The target is a PadR family transcriptional regulator.

Target sequence: MKQARAIIASPQKITSRRGKTFKNDELLILILYLVRINPTHGYEIIKSIENYSMGVYSPSSGVIYPNLTHLEELGYAKTQVAEGARKKFLITATGIDYLDENEQAVERVLVKLKALVLEKHPVKNLEIHYAIENLKISVRSKMRNENITREETDKIAQAIHEATVKINTI

Starting binder sequence: MNVSGPKTVRIRFGDDTFRFDFDGGRVTLTAVLNGRRDSAVIEPDNVNLSEPEFAELVLQLQPSIGVPEFMLDFLIRRTIREFKAQ

Co-folded model of the target and the binder:
């Protein structure tokens, strides 16, 4: 079923958002939570926020990197220099304790993220989006096994091909 | 985590709810997510699960429910804590 496009969508006076989507403290918590899920580079945090919000919220690097620096200054995250001089951000034990001690604030931020998506997207689109994300999670989990066999990777690829064929017949 | 004895853990996440029922070596996840009720069940090979093993079990249950990726870490951690508190 195709998602209907808004025919009257205004091209350049869009966007329905005129102020900050997340307050400063909310964004700090969101970023730290995402670092806990996946230690990663700052640009991947930007992409994760865009993906989890289904494009409704797309923070710039000028917003994200100062928050990462702030988390490092607070001792909640630390950097590790990867090859190629890119910084990888990892949560610290203190950062984990902070999220655990502030679980209600984490919940509020995640609920707000979900509400933002629901405001702009119908539930049926969310279900397809989350199904695709869950497929990606499963594939990544299997591929983390350094000893994965070709037989196993062939089975994963076949399962994905079969799903594509099945969808094409709807 | 011993999942053989009867135990129920309930998690709320805004308007969404999740209930894990642990009984007879079966783990049932029942969720009301985006207004839809769905349920999934699994019987792990071992009834004594480490925390990483429980996280993996949730990853096997949740595709039938459709839990968003960003909620999974929160759900898993909250459930383990509530399980241990009982």
């Amino acid at each position: 079923m195709k998602q209907a496009r808004a025919i009257i969508a205004s091209p350049q006076k869009i966007t329905s958002r005129r102020g900050k989507t997340f307050k400063n403290d909310e964004l700090l918590i969101l970023i730290l939570y995402l670092v806990r899920i996946n230690p990663t580079h700052g640009y991947e945090i930007i992409k994760s926020i865009e993906n989890y919000s289904m494009g409704v919220y797309s923070p710039s690097s000028g917003v994200i990197y100062p928050n990462l620096t702030h988390l490092e200054e607070l001792g909640y995250a630390k950097t590790q220099v990867a090859e190629g001089a890119r910084k990888k951000f990892l949560i610290t034990a203190t950062g984990i304790d902070y999220l655990d001690e502030n679980e209600q604030a984490v919940e509020r931020v995640l609920v707000k993220l979900k509400a933002l998506v629901l405001e702009k997207h119908p539930v049926k689109n969310l279900e397809i989006h989350y199904a695709i994300e869950n497929l990606k999670i499963s594939v990544r989990s299997k591929m983390r096994n350094e000893n994965i066999t070709r037989e196993e990777t062939d089975k994963i690829a076949q399962a994905i091909h079969e799903a594509t064929v099945k969808i094409n017949t709807i | 985590m011993n999942v053989s004895g009867p135990k129920t853990v309930r998690i709320r996440f805004g308007d969404d709810t999740f209930r894990f029922d642990f009984d007879g070596g079966r783990v049932t996840l029942t969720a009301v997510l985006n207004g839809r009720r769905d349920s999934a069940v699994i019987e792990p090979d071992n009834v004594n699960l480490s925390e990483p093993e429980f996280a993996e079990l949730v990853l096997q249950l949740q595709p039938s429910i459709g839990v968003p990726e960003f909620m999974l870490d929160f759900l898993i951690r909250r459930t383990i804590r509530e399980f241990k508190a009982q």

Every structure and every change in binding described here is a computer prediction, not a measurement.

## Position 33

Is the binder predicted to be weaker or stronger with arginine in place of its Leu33? Weaker. On strand 3, the leucine only grazes the target's Lys114, and arginine finds no steady partner. The binder's neighboring Asn34 loses its hydrogen bond to Lys114, perhaps because the added positive charge disturbs that lysine. The starting design remains the template, the best design so far, on which each candidate is built.

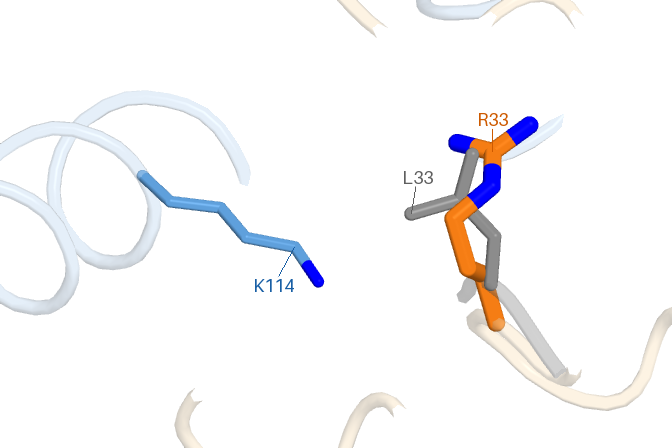
Arginine in place of Leu33 near Lys114, with the old side chain gray, the new one orange and target residues blue. Only one of the repeated predictions is pictured each time, with dashes for its possible hydrogen bonds; the text goes by what most predictions agree on, which may be fewer bonds.

## Positions 74 and 78

Would tyrosine in place of Phe74, with asparagine in place of Arg78, be a predicted gain or loss for binding? A loss. Both sit on the binder's helix 2. Tyrosine keeps phenylalanine's contacts with the target's Tyr33, Glu107 and Leu110, but loses Glu103 and Val106. Asparagine offers one hydrogen bond to Glu103, where arginine forms salt bridges to Glu103 and Glu107. Either change could be costly, and neither is kept.

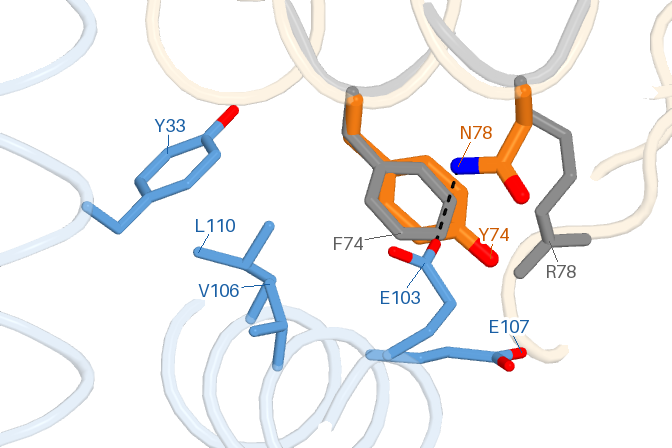
Tyrosine in place of Phe74 and asparagine in place of Arg78, with the target's Tyr33, Glu103, Val106, Glu107 and Leu110.

## Positions 33 and 36

Is predicted binding worse or better with tyrosine in place of the binder's Leu33 and aspartate in place of its Arg36? Much worse. Tyrosine packs against the target's Lys114, but on strand 4 the arginine's salt bridge to the target's Glu127 disappears. Aspartate makes no lasting contact, and its charge plausibly suits that glutamate poorly. The template stands.

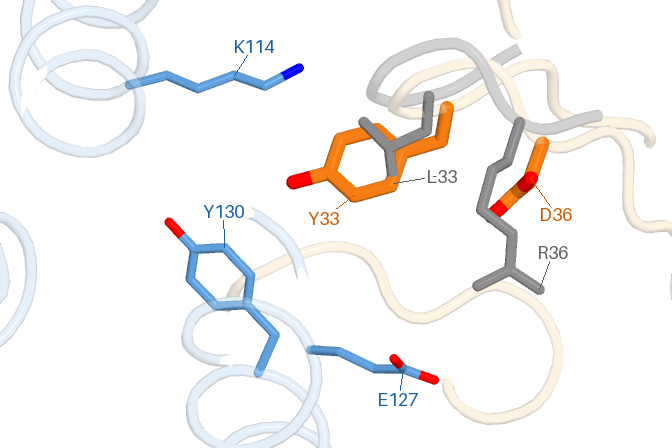
Tyrosine in place of Leu33 and aspartate in place of Arg36, with the target's Lys114, Glu127 and Tyr130.

## Positions 46 and 63

Relative to the template, would lysine in place of Asn46 and isoleucine in place of Pro63 be expected to raise or lower binding? Raise it, most likely. Loop position 46 has no steady target contact either way. On helix 1, proline only brushes the target's Asn134, whereas isoleucine packs against it and forms a backbone hydrogen bond, replacing one from the binder's Gln62. The binder's Met71 also gains packing on the target's Lys114. Isoleucine seems the likelier contributor, though it is not tested alone. This candidate becomes the template.

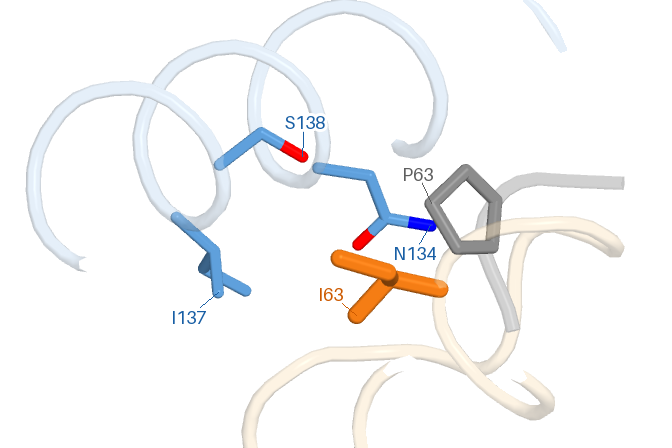
Isoleucine in place of Pro63, with the target's Asn134, Ile137 and Ser138.

## Positions 62 and 72

True or false: leucine in place of Gln62, with phenylalanine in place of Leu72, weakens predicted binding. False, it strengthens it. Position 62, on helix 1, gives up its slight contact with the target's Asn134. On helix 2, leucine just reaches the target's Ile137, and phenylalanine lightly touches Tyr33 and Asn134 too. Such faint contacts explain little, although the binder's Glu69 no longer sits near the target's like-charged Glu133, and its Asn34 gains packing on the target's Val123. Both mutations enter the template.

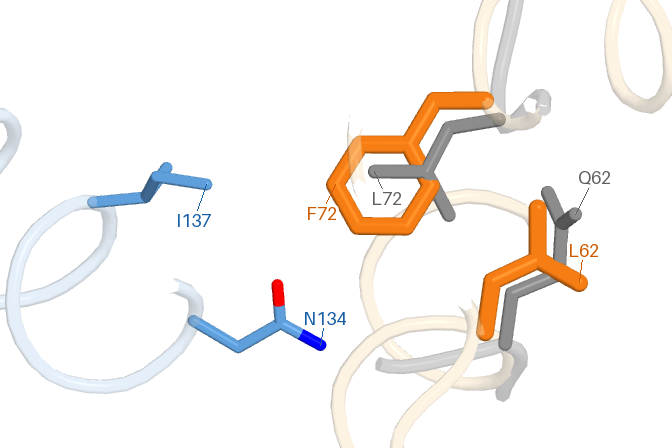
Phenylalanine in place of Leu72 and leucine in place of Gln62, with the target's Asn134 and Ile137.

## Positions 13 and 73

Weaker or stronger in the prediction: the binder with lysine in place of Phe13 and glutamate in place of Asp73? Far weaker, with no reliable bound arrangement. In the template, Phe13 on strand 1 rests against the target's Glu107, Leu110 and Val111, a largely hydrophobic patch that probably suits lysine poorly. Asp73 on helix 2 pairs with the target's Arg36, and glutamate keeps the charge but adds length. The effects cannot be separated, and both mutations are dropped.

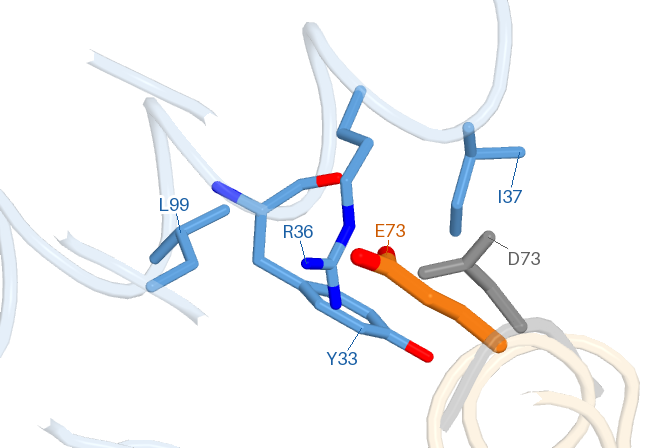
Glutamate in place of Asp73, overlaid on the template's pose, near the target's Tyr33, Arg36, Ile37 and Leu99.

## Position 78

Would glutamate in place of Arg78 be a gain or a loss for computed binding? A large loss. Arginine bridges to the target's Glu103 and Glu107, while glutamate forfeits both bridges and sets a negative charge beside Glu103. The binder's Phe74 also loses its packing there. Attraction apparently turns into repulsion, which fits the earlier loss with the pair containing neutral asparagine. Arginine stays.

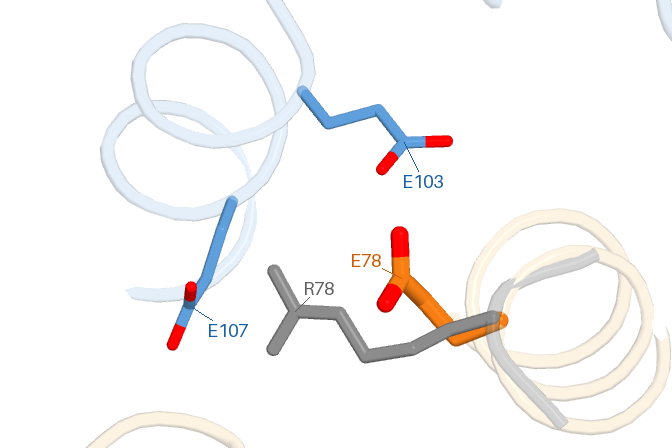
Glutamate in place of Arg78, with the target's Glu103 and Glu107.

## Position 74

Is modelled binding worse or better with tryptophan in place of Phe74? Neither; it is about the same. Tryptophan keeps the packing on the target's Tyr33, Glu103, Val106, Glu107 and Leu110, and adds a hydrogen bond to Glu103's backbone. The binder's Arg78, however, loses its bridge to Glu107, so the changes may cancel. The template keeps phenylalanine.

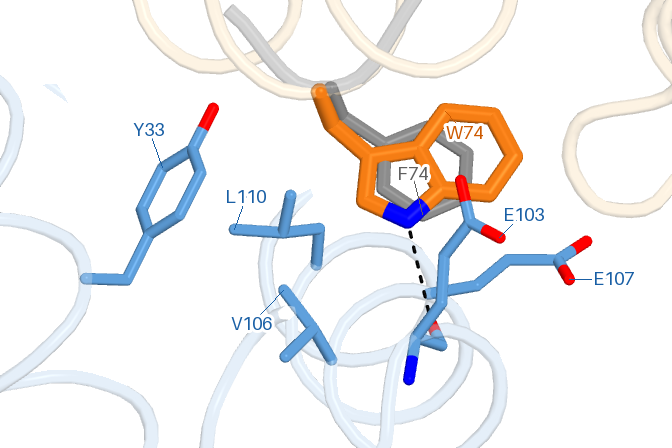
Tryptophan in place of Phe74, with the target's Tyr33, Glu103, Val106, Glu107 and Leu110.

## Positions 68 and 81

Would lysine in place of Pro68 and alanine in place of Arg81 be expected to raise or lower binding? Lower it sharply, most likely; the binder can no longer be placed with confidence. In the template, the loop proline lies against the target's Tyr130, and Arg81 on helix 2 bridges to the target's Glu103. Lysine may loosen the loop and alanine cannot form the bridge, so either could be responsible. Neither is kept.

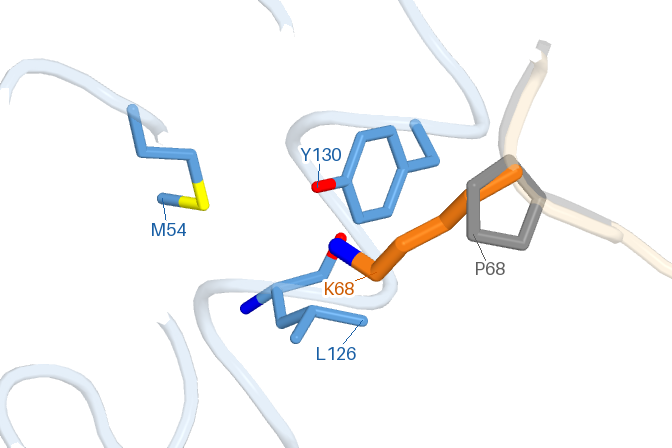
Lysine in place of Pro68, overlaid on the template's pose, near the target's Met54, Leu126 and Tyr130.

## Position 73

True or false: serine in place of Asp73 makes for a weaker predicted binder. False; binding barely shifts. Serine loses the salt bridge to the target's Arg36 but still packs against the target's Tyr33 and Ile37. A compact fit may matter more here than charge. The template is unchanged.

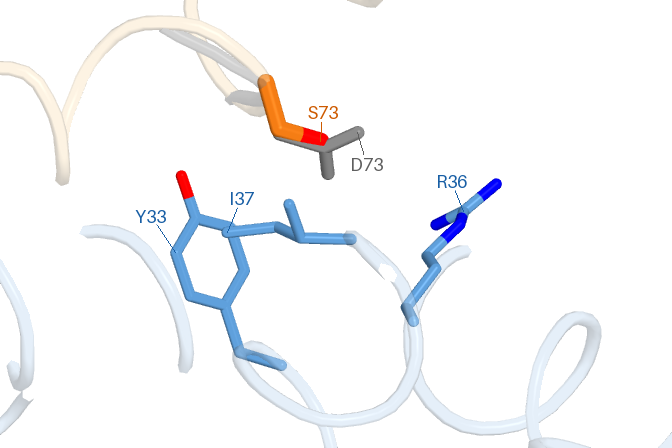
Serine in place of Asp73, with the target's Tyr33, Arg36 and Ile37.

## Position 63

Is the binder modelled as weaker or stronger with valine in place of Ile63? Neither. In the current template, isoleucine only skims the target's Asn134 and Ser138. Valine packs on Asn134 and makes a backbone hydrogen bond to it, without a clear benefit. Both side chains branch close to the backbone and seem to serve equally well. Isoleucine remains.

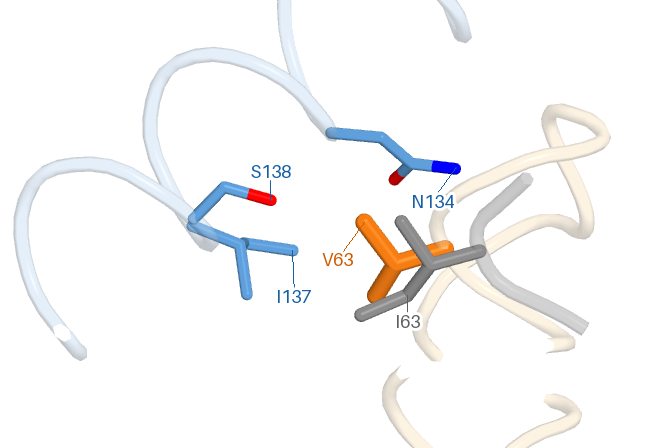
Valine in place of Ile63, with the target's Asn134, Ile137 and Ser138.

## Position 70

Would methionine in place of Phe70 be a predicted gain or loss? Neither one. On helix 2, methionine preserves the backbone hydrogen bond to the target's Tyr33 and the packing on Tyr52, Leu113 and Lys114, while losing Leu110 and Tyr130. A flexible hydrophobic chain apparently fills enough of the ring's space, but it is not adopted.

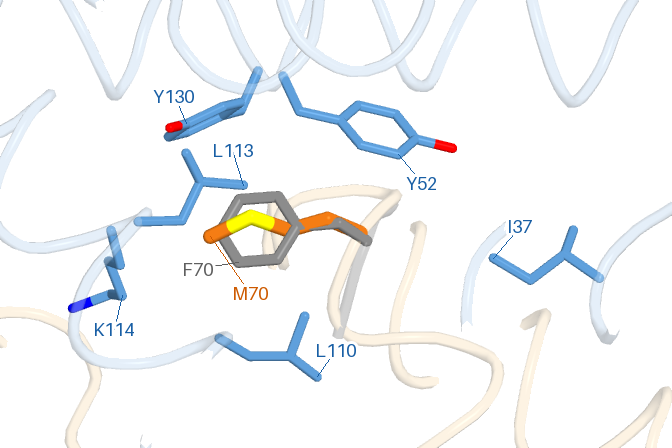
Methionine in place of Phe70, with the target's Ile37, Tyr52, Leu110, Leu113, Lys114 and Tyr130.

## Position 67

Is computed binding worse or better with threonine in place of Val67? Neither; essentially unchanged. This loop residue hydrogen bonds to the target's Asn134 through its backbone, and similarly shaped threonine does likewise, which probably explains the tolerance. Valine stays.

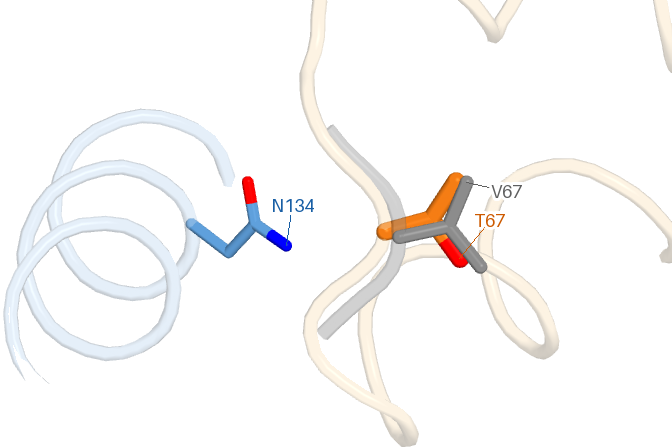
Threonine in place of Val67, with the target's Asn134.

## Position 12

Relative to the template, would lysine in place of Arg12 be expected to raise or lower binding? It would likely do neither. Both positive side chains, on strand 1, make only glancing contact with the target's Glu107, so little seems at stake. The template keeps arginine.

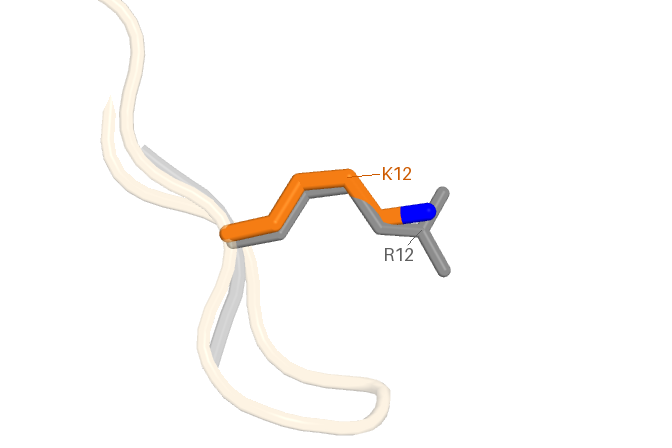
Lysine in place of Arg12, with no target residue close enough to draw.

## Positions 14 and 77

True or false: glutamine in place of Gly14, with methionine in place of Arg77, weakens predicted binding. True, and greatly, leaving no dependable pose. The template's loop glycine makes a backbone hydrogen bond to the target's Glu107, and may need a conformation that glutamine resists. Arg77 on helix 2 packs against the target's Arg36 despite their like charges. Methionine would remove that repulsion, yet the pair fares badly and is discarded, with the cause unresolved.

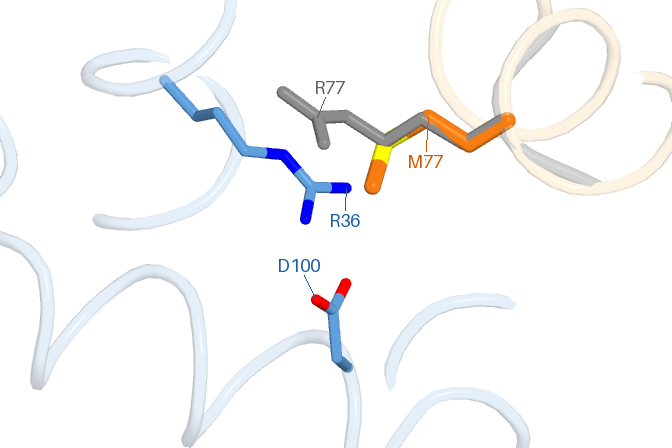
Methionine in place of Arg77, overlaid on the template's pose, near the target's Arg36 and Asp100.

## Positions 33 and 36 again

Weaker or stronger, as modelled: the binder with aspartate in place of its Leu33 and glutamate in place of its Arg36? Weaker. Aspartate gains a salt bridge to the target's Lys114, but the bridge from position 36 to the target's Glu127 is gone. The binder's Asn34 also lets go of the target's Lys114 and Val123. The new bridge apparently cannot repay these losses, so the template stands.

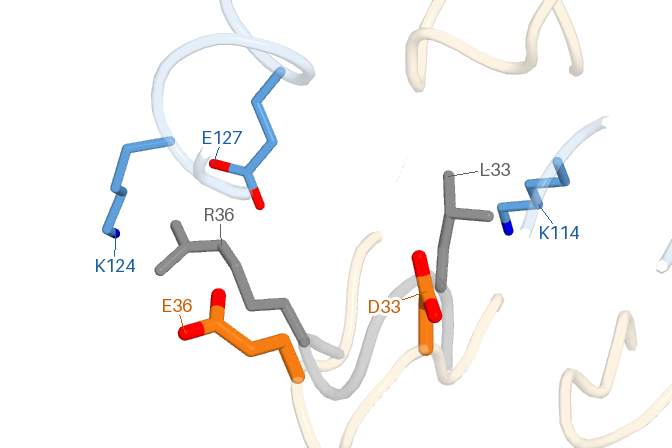
Glutamate in place of Arg36 and aspartate in place of Leu33, with the target's Lys114, Lys124 and Glu127.

## Position 66

Would serine in place of Gly66 be a gain or a loss for predicted binding? A gain. The loop glycine hardly meets the target's Tyr130 and Asn134, whereas serine packs against Glu127 and hydrogen bonds to its backbone. The binder's Ile63 gains packing on the target's Asn134 and Ile137, and its Asn34 on Leu118. A small polar side chain seems to anchor the loop, and it joins the template.

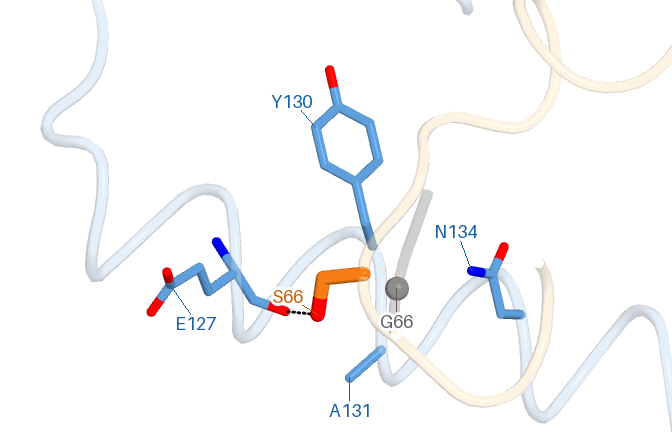
Serine in place of Gly66, with the target's Glu127, Tyr130, Ala131 and Asn134.

## Positions 16 and 63

Is predicted binding worse or better with asparagine in place of Asp16 and leucine in place of Ile63? Much worse, and no trustworthy complex emerges. Asp16 on strand 2 forms a salt bridge to the target's Lys114, which neutral asparagine cannot. Ile63 now nestles against the target's Asn134, Ile137 and Ser138, where leucine's different branching may fit poorly. Either could be to blame, and neither is carried forward.

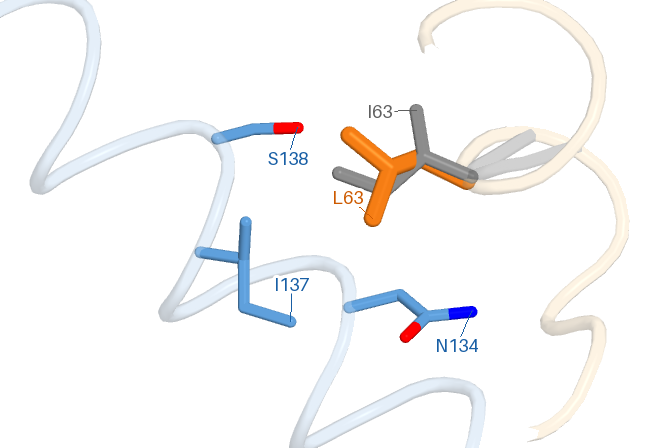
Leucine in place of Ile63, overlaid on the template's pose, near the target's Asn134, Ile137 and Ser138.

## What the target wants

The best design carries Lys46, Leu62, Ile63, Ser66 and Phe72. It is predicted to bind far better than the starting design, with a confidently modelled interface.

Final binder sequence: MNVSGPKTVRIRFGDDTFRFDFDGGRVTLTAVLNGRRDSAVIEPDKVNLSEPEFAELVLQLLISISVPEFMFDFLIRRTIREFKAQ

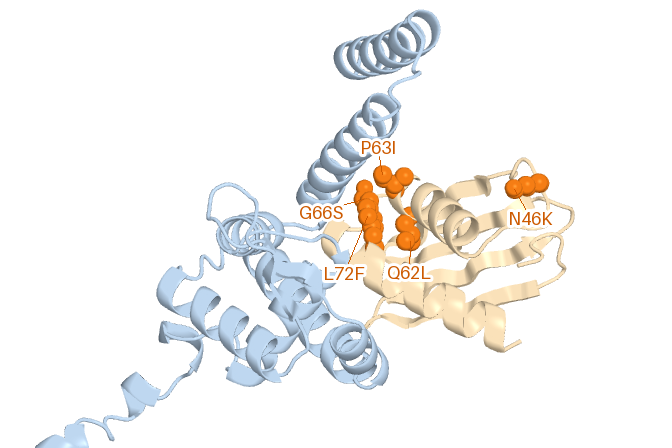
The final complex, with the target pale blue, the binder pale orange and side chains that differ from the start as orange spheres.

The predictions favor large hydrophobic side chains at binder positions 13, 70 and 74, around the target's Tyr33, Tyr52 and Leu110, with methionine tolerated at 70 and tryptophan at 74. Along the target's helix from Glu127 to Ser138, they favor isoleucine or valine at binder position 63, serine at 66 and a loop backbone that reaches Asn134. At 73, either aspartate or serine serves.

Around this core they favor complementary charges: the binder's Arg78 and Arg81 facing the target's Glu103, its Arg36 facing Glu127, and its Asp16 facing Lys114. They argue most directly against an acid at binder position 78 and arginine at 33. Acids at 36, and replacing Phe13, Gly14, Asp16, Pro68, Arg77 or Arg81, also look risky, though that evidence comes only from paired mutations.